Nanobody variants against a Rhodobacterales calpastatin

The target was a protein from Rhodobacterales annotated as calpastatin, or possibly one domain of it. The binding site was largely helical, centred on a short proline-containing loop and the helices on either side.

Target sequence: MAELSEFVAAQERCWPEVVSELTAGAKRTHWIWWVFPQLAVLGRSQRATHFGLSGLDEAAHYLAHPVLGPRLETAASLLLRHRGHDPEDMLGSVDALKVRSSMTLFEAVPGASECFAGVLDEMYGGSRCDTTRAHVRR

Starting nanobody sequence: EVQLVESGGGLVQPGGSLTLSCAASGFTFSDATFAWYRQAPGKKRELVAGISTWDITLYMDSVKGRFTISRDNAKNSVYLQMNSLRAEDTAVYYCAANEPTEENITYWGQGTLVTVSS

All structures and changes in binding described here were computed, and none was confirmed by measurement. Numbering runs sequentially along each chain and follows no antibody scheme.

In the starting model, the binder's CDR1 and framework surrounded target Pro66. CDR2 lay around target Ala64, and CDR3 stretched from target Pro70 towards Arg81. Each trial mutated the reference, meaning the best design so far, and was compared with it.

1. The first trial combined Leu58Tyr in CDR2 with Asn98Leu in CDR3, and predicted binding was much weaker. Binder Leu58 had rested against target Leu4, His61 and His65, while Asn98 had hydrogen-bonded to the backbone of target Pro66. A bulkier ring or the loss of that bond could have been responsible, but the variant could not be placed reliably on the target.

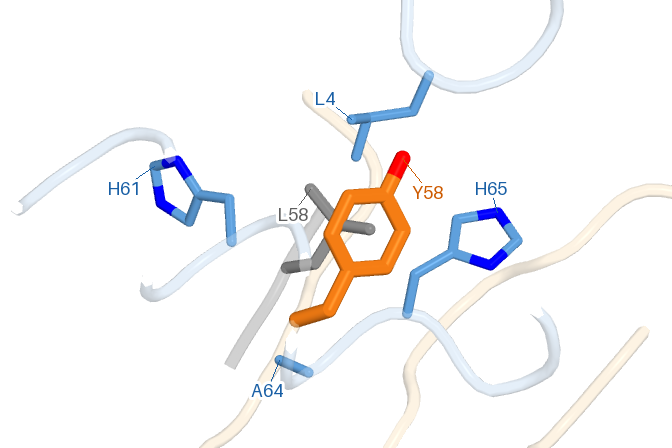
Leu58Tyr beside target Leu4, His61, Ala64 and His65, with the old side chain gray, the new one orange and target residues blue. These views use one predicted model apiece and draw its polar contacts as dashes; the text follows the consensus of the predictions, so the two can differ.

2. Ser52Met, in CDR2, was predicted to be very harmful. The small serine had sat against target Ala64. No dependable pose emerged with methionine, so a shortage of room for its long side chain is only an inference.

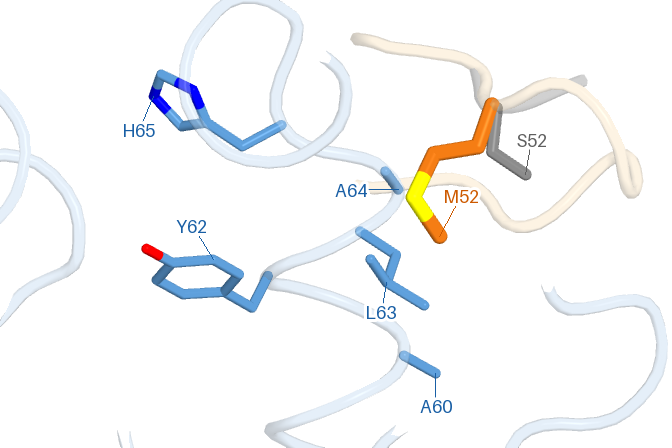
Ser52Met laid onto the reference pose, near target Leu63, Ala64 and His65.

3. With Thr101His and Glu102Tyr in CDR3, predicted binding was reduced. Binder Thr101 had made a backbone hydrogen bond to target Thr74, and Glu102 had touched target Val19 and Leu78 and formed a salt bridge with Arg81. Two aromatic rings may have unsettled the loop, although the variant's placement was uncertain.

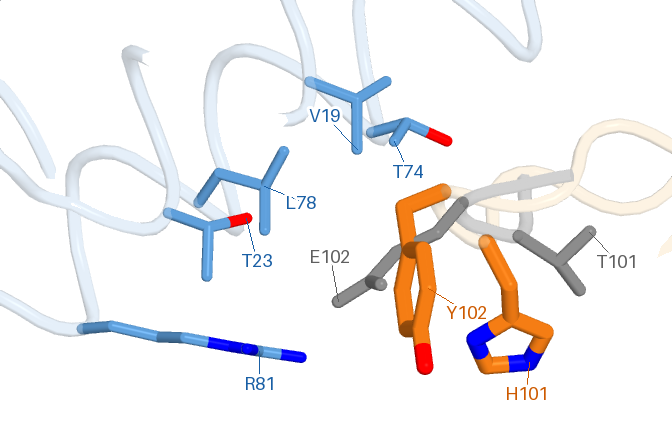
Thr101His and Glu102Tyr with target Val19, Thr74, Leu78 and Arg81.

4. Trp54Gly, in CDR2, brought a large predicted gain and gave a new reference. The tryptophan had leaned on target Gly111 and Ala112, whereas glycine only grazed Gly111. Its neighbours made up the difference: binder Ile56 now reached target Leu63 and Gly111, and binder Leu58 reached target Ala64. Removing the big ring probably let the loop settle closer, which suggests that a side chain can make contacts and still be in the way.

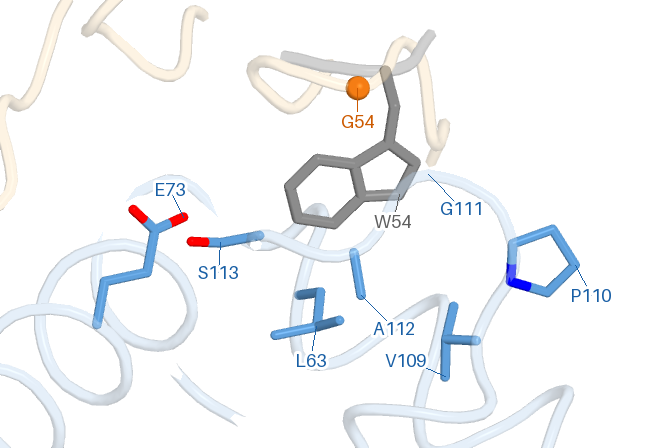
Trp54Gly near target Leu63, Glu73 and the stretch from Val109 to Ser113.

5. Gly54Asp came with Leu58Gln, and the pair was far inferior by the score. Binder Gly54 had lain at the edge of target Gly111, and Leu58 had covered target Leu4, His61, Ala64 and His65. No trustworthy pose was obtained. Adding charge at one position or making a packing side chain polar at the other could each have been costly.

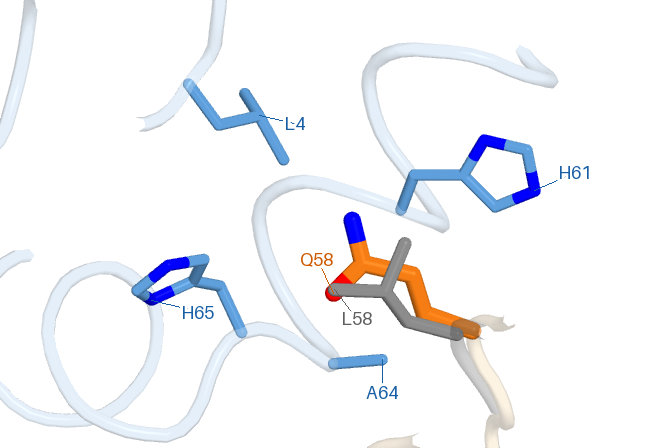
Leu58Gln among target Leu4, His61, Ala64 and His65.

6. Leu58Tyr returned, now with Asn104Asp in CDR3, and the result was a large predicted loss. Binder Leu58 had occupied the patch around target His61, and Asn104 had lain against target Arg71. The new contacts could not be established. Suspicion fell on the tyrosine, shared with the first trial, though it had not been tested alone.

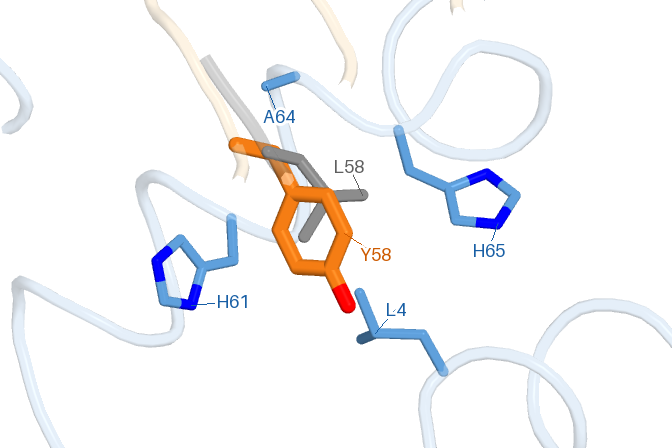
Leu58Tyr facing target Leu4, His61, Ala64 and His65.

7. Ser52Leu and Ile56Val, both in CDR2, made predicted binding much weaker. The serine had only brushed target Leu63 and Ala64, while the isoleucine had spread across Ala60, Leu63, Ala64 and Gly111. The variant had no convincing placement. Leucine may have crowded position 52, as methionine seemed to, and the shorter valine may have given up useful packing.

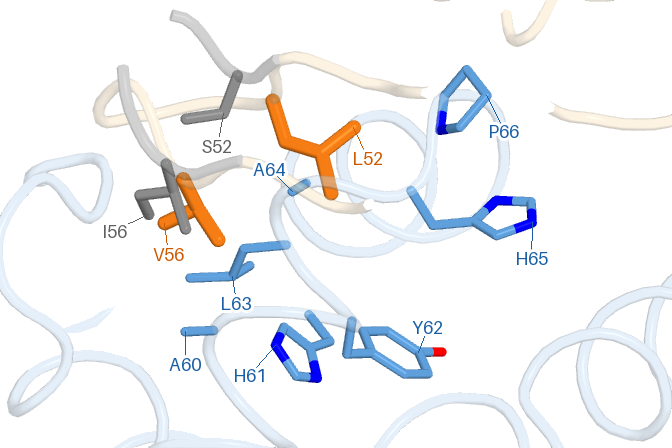
Ser52Leu and Ile56Val laid onto the reference pose, along target Ala60 to Pro66.

8. Next came Glu99Ile and Pro100Thr in CDR3, and predicted binding was sharply reduced. Binder Glu99 had skimmed target Pro70, and isoleucine found no lasting partner. Binder Pro100 had rested on target Pro70, with a backbone hydrogen bond to Thr74. Threonine bonded to target Glu73 instead, and binder Glu102 lost touch with target Val19. Proline's rigid ring may have been holding the loop in shape.

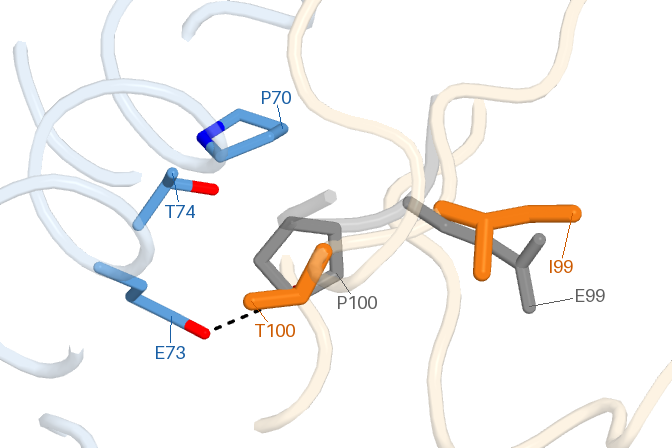
Glu99Ile and Pro100Thr beside target Pro70, Glu73 and Thr74.

9. Glu102Gln left predicted binding essentially unchanged and was not kept. Glutamine preserved the packing against target Val19 and Leu78 but lost the salt bridge to Arg81. That charge pair apparently contributed little, as often happens when water competes for both partners.

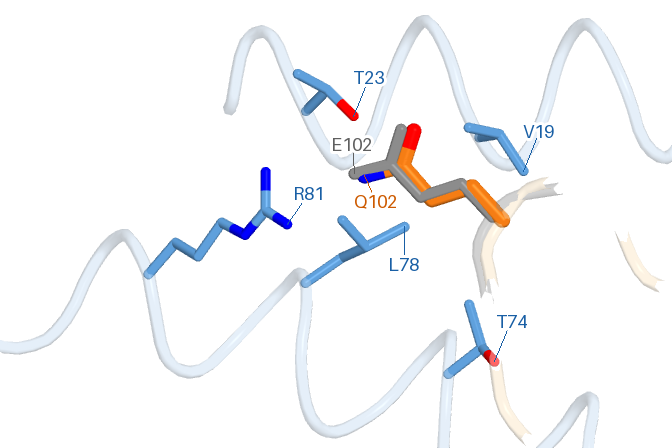
Glu102Gln with target Val19, Leu78 and Arg81.

10. Leu58Arg, on its own, produced a large predicted loss. Leucine had fitted among target Leu4, His61, Ala64 and His65, and the arginine variant could not be positioned with confidence. Together with the tyrosine and glutamine trials, this suggested that the patch suited a moderately sized, nonpolar side chain.

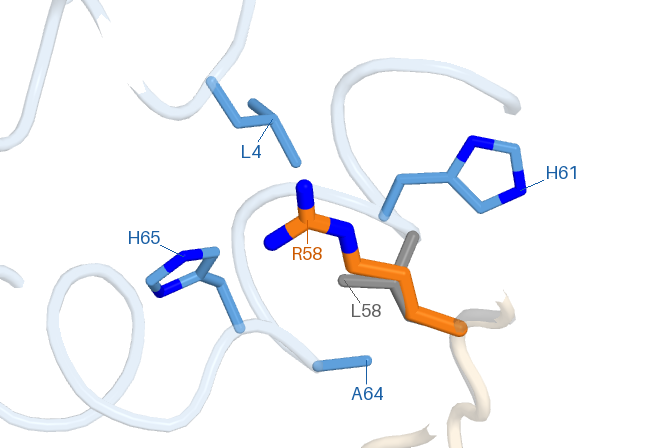
Leu58Arg laid onto the reference pose, near target Leu4, His61, Ala64 and His65.

11. Asp31Arg in CDR1 was paired with Glu102Pro. Predicted binding improved, and both mutations entered the reference. Neither residue at binder position 31 made a persistent contact. Pro102 kept target Val19 and touched Thr74, giving up Leu78 and the Arg81 salt bridge. A stiffer CDR3 or the binder's more positive charge might have helped, but the two mutations could not be separated.

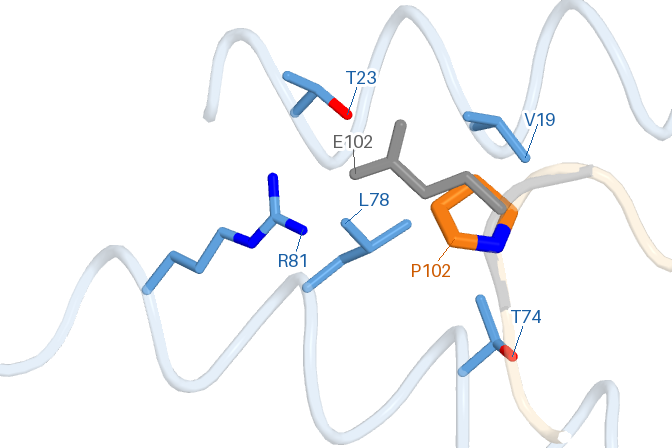
Glu102Pro near target Val19, Thr74, Leu78 and Arg81.

12. Asp55Arg, in CDR2, was predicted to be harmless but no real help, so the reference stayed. Neither side chain engaged the target steadily, which probably explains why even a charge reversal mattered so little.

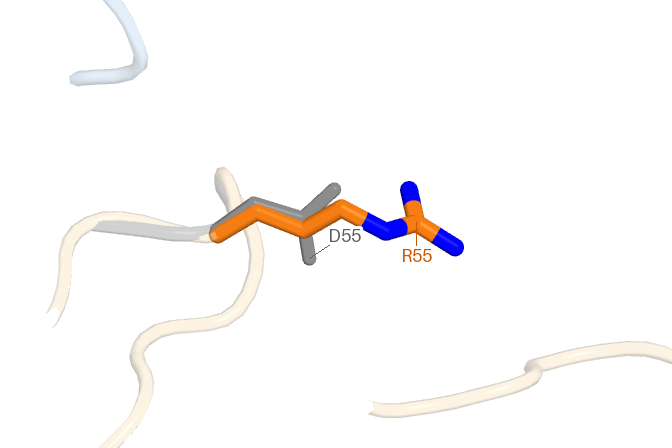
Asp55Arg, with no target residue close enough to be drawn.

13. With Thr53Ser in CDR2 and Asn98Met in CDR3, predicted binding was stronger, and both were carried forward. Binder position 53 remained in marginal contact with target Glu73. Asn98 had lain against target Pro66 and Pro70, and methionine lay against Val67 and Pro70, a nonpolar surface suited to it. Binder Asn104 gained hydrogen bonds to target Trp15 and Thr74, while binder Leu58 left target Leu4 and binder Pro102 left target Thr74. The contacts suggested a resettled CDR3, though neither mutation was isolated.

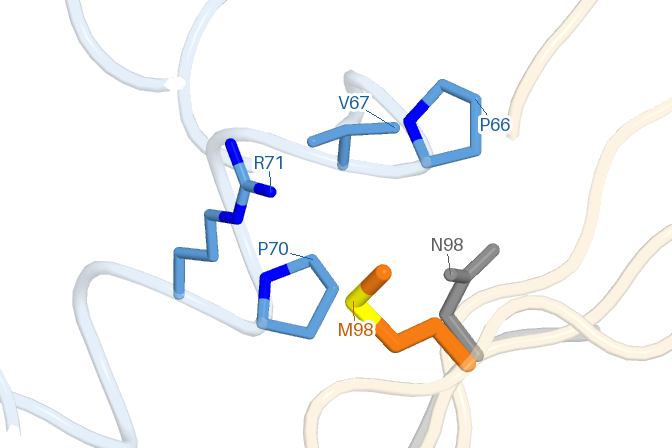
Asn98Met beside target Pro66, Val67, Pro70 and Arg71.

14. Ala35Phe in CDR1, together with Asn104Asp, was predicted to be very harmful. Binder Ala35 had sat directly against target Pro66, where a phenyl ring might not fit. Asn104 had hydrogen-bonded to target Trp15 and Thr74. Without a reliable pose, this trial alone could not show which change mattered.

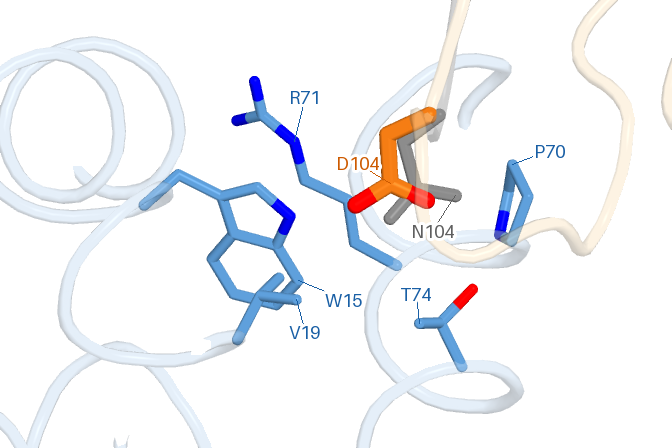
Asn104Asp laid onto the reference pose, near target Trp15, Arg71 and Thr74.

15. Asn104Asp was then tried alone. Predicted binding was about the same, and the reference was retained. Aspartate lost the hydrogen bonds to target Trp15 and Thr74 but touched Trp15 and formed a salt bridge with Arg71, apparently an even trade. This pointed to Ala35Phe as the cause of the preceding loss. It also implicated Leu58Tyr in trial 6, less directly because the reference had since changed.

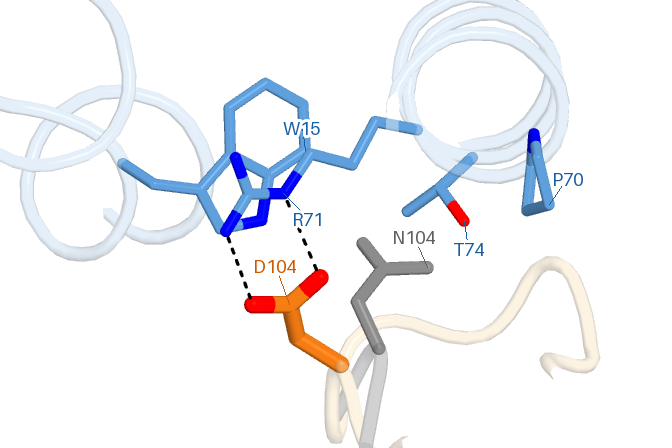
Asn104Asp with target Trp15, Pro70, Arg71 and Thr74.

The best design overall came from trial 13 and carried Asp31Arg, Thr53Ser, Trp54Gly, Asn98Met and Glu102Pro. Its predicted binding was much stronger than that of the start, and its interface was modelled with confidence.

Final nanobody sequence: EVQLVESGGGLVQPGGSLTLSCAASGFTFSRATFAWYRQAPGKKRELVAGISSGDITLYMDSVKGRFTISRDNAKNSVYLQMNSLRAEDTAVYYCAAMEPTPENITYWGQGTLVTVSS

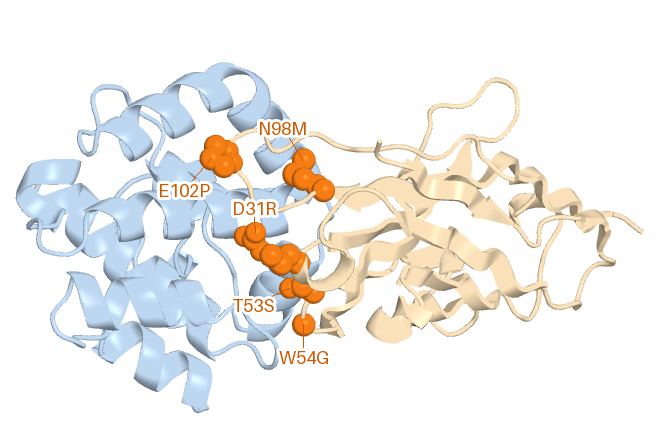
The whole final complex, with the target pale blue, the binder pale orange and side chains that differ from the start as orange spheres.

Taken together, the predictions favored a close, mostly nonpolar fit around target Ala64, Pro66 and Pro70. Binder Thr33, Ala35, Tyr37 and Leu47 enclosed target Pro66, with position 35 best kept small. In CDR2, they favored serine at 52 and glycine at 54, leaving the aliphatic Ile56 and Leu58 to do the packing. In CDR3, the preferred design placed Met98 and Pro100 against target Pro70, made backbone hydrogen bonds from positions 100 and 101 to target Thr74, and accepted either asparagine or aspartate at 104. A negative charge at binder position 55 or 102 appeared dispensable. The predictions argued against bulk at 35, 52 and 54, against polar, charged or aromatic replacements for Leu58, and against changing Glu99 and Pro100 together.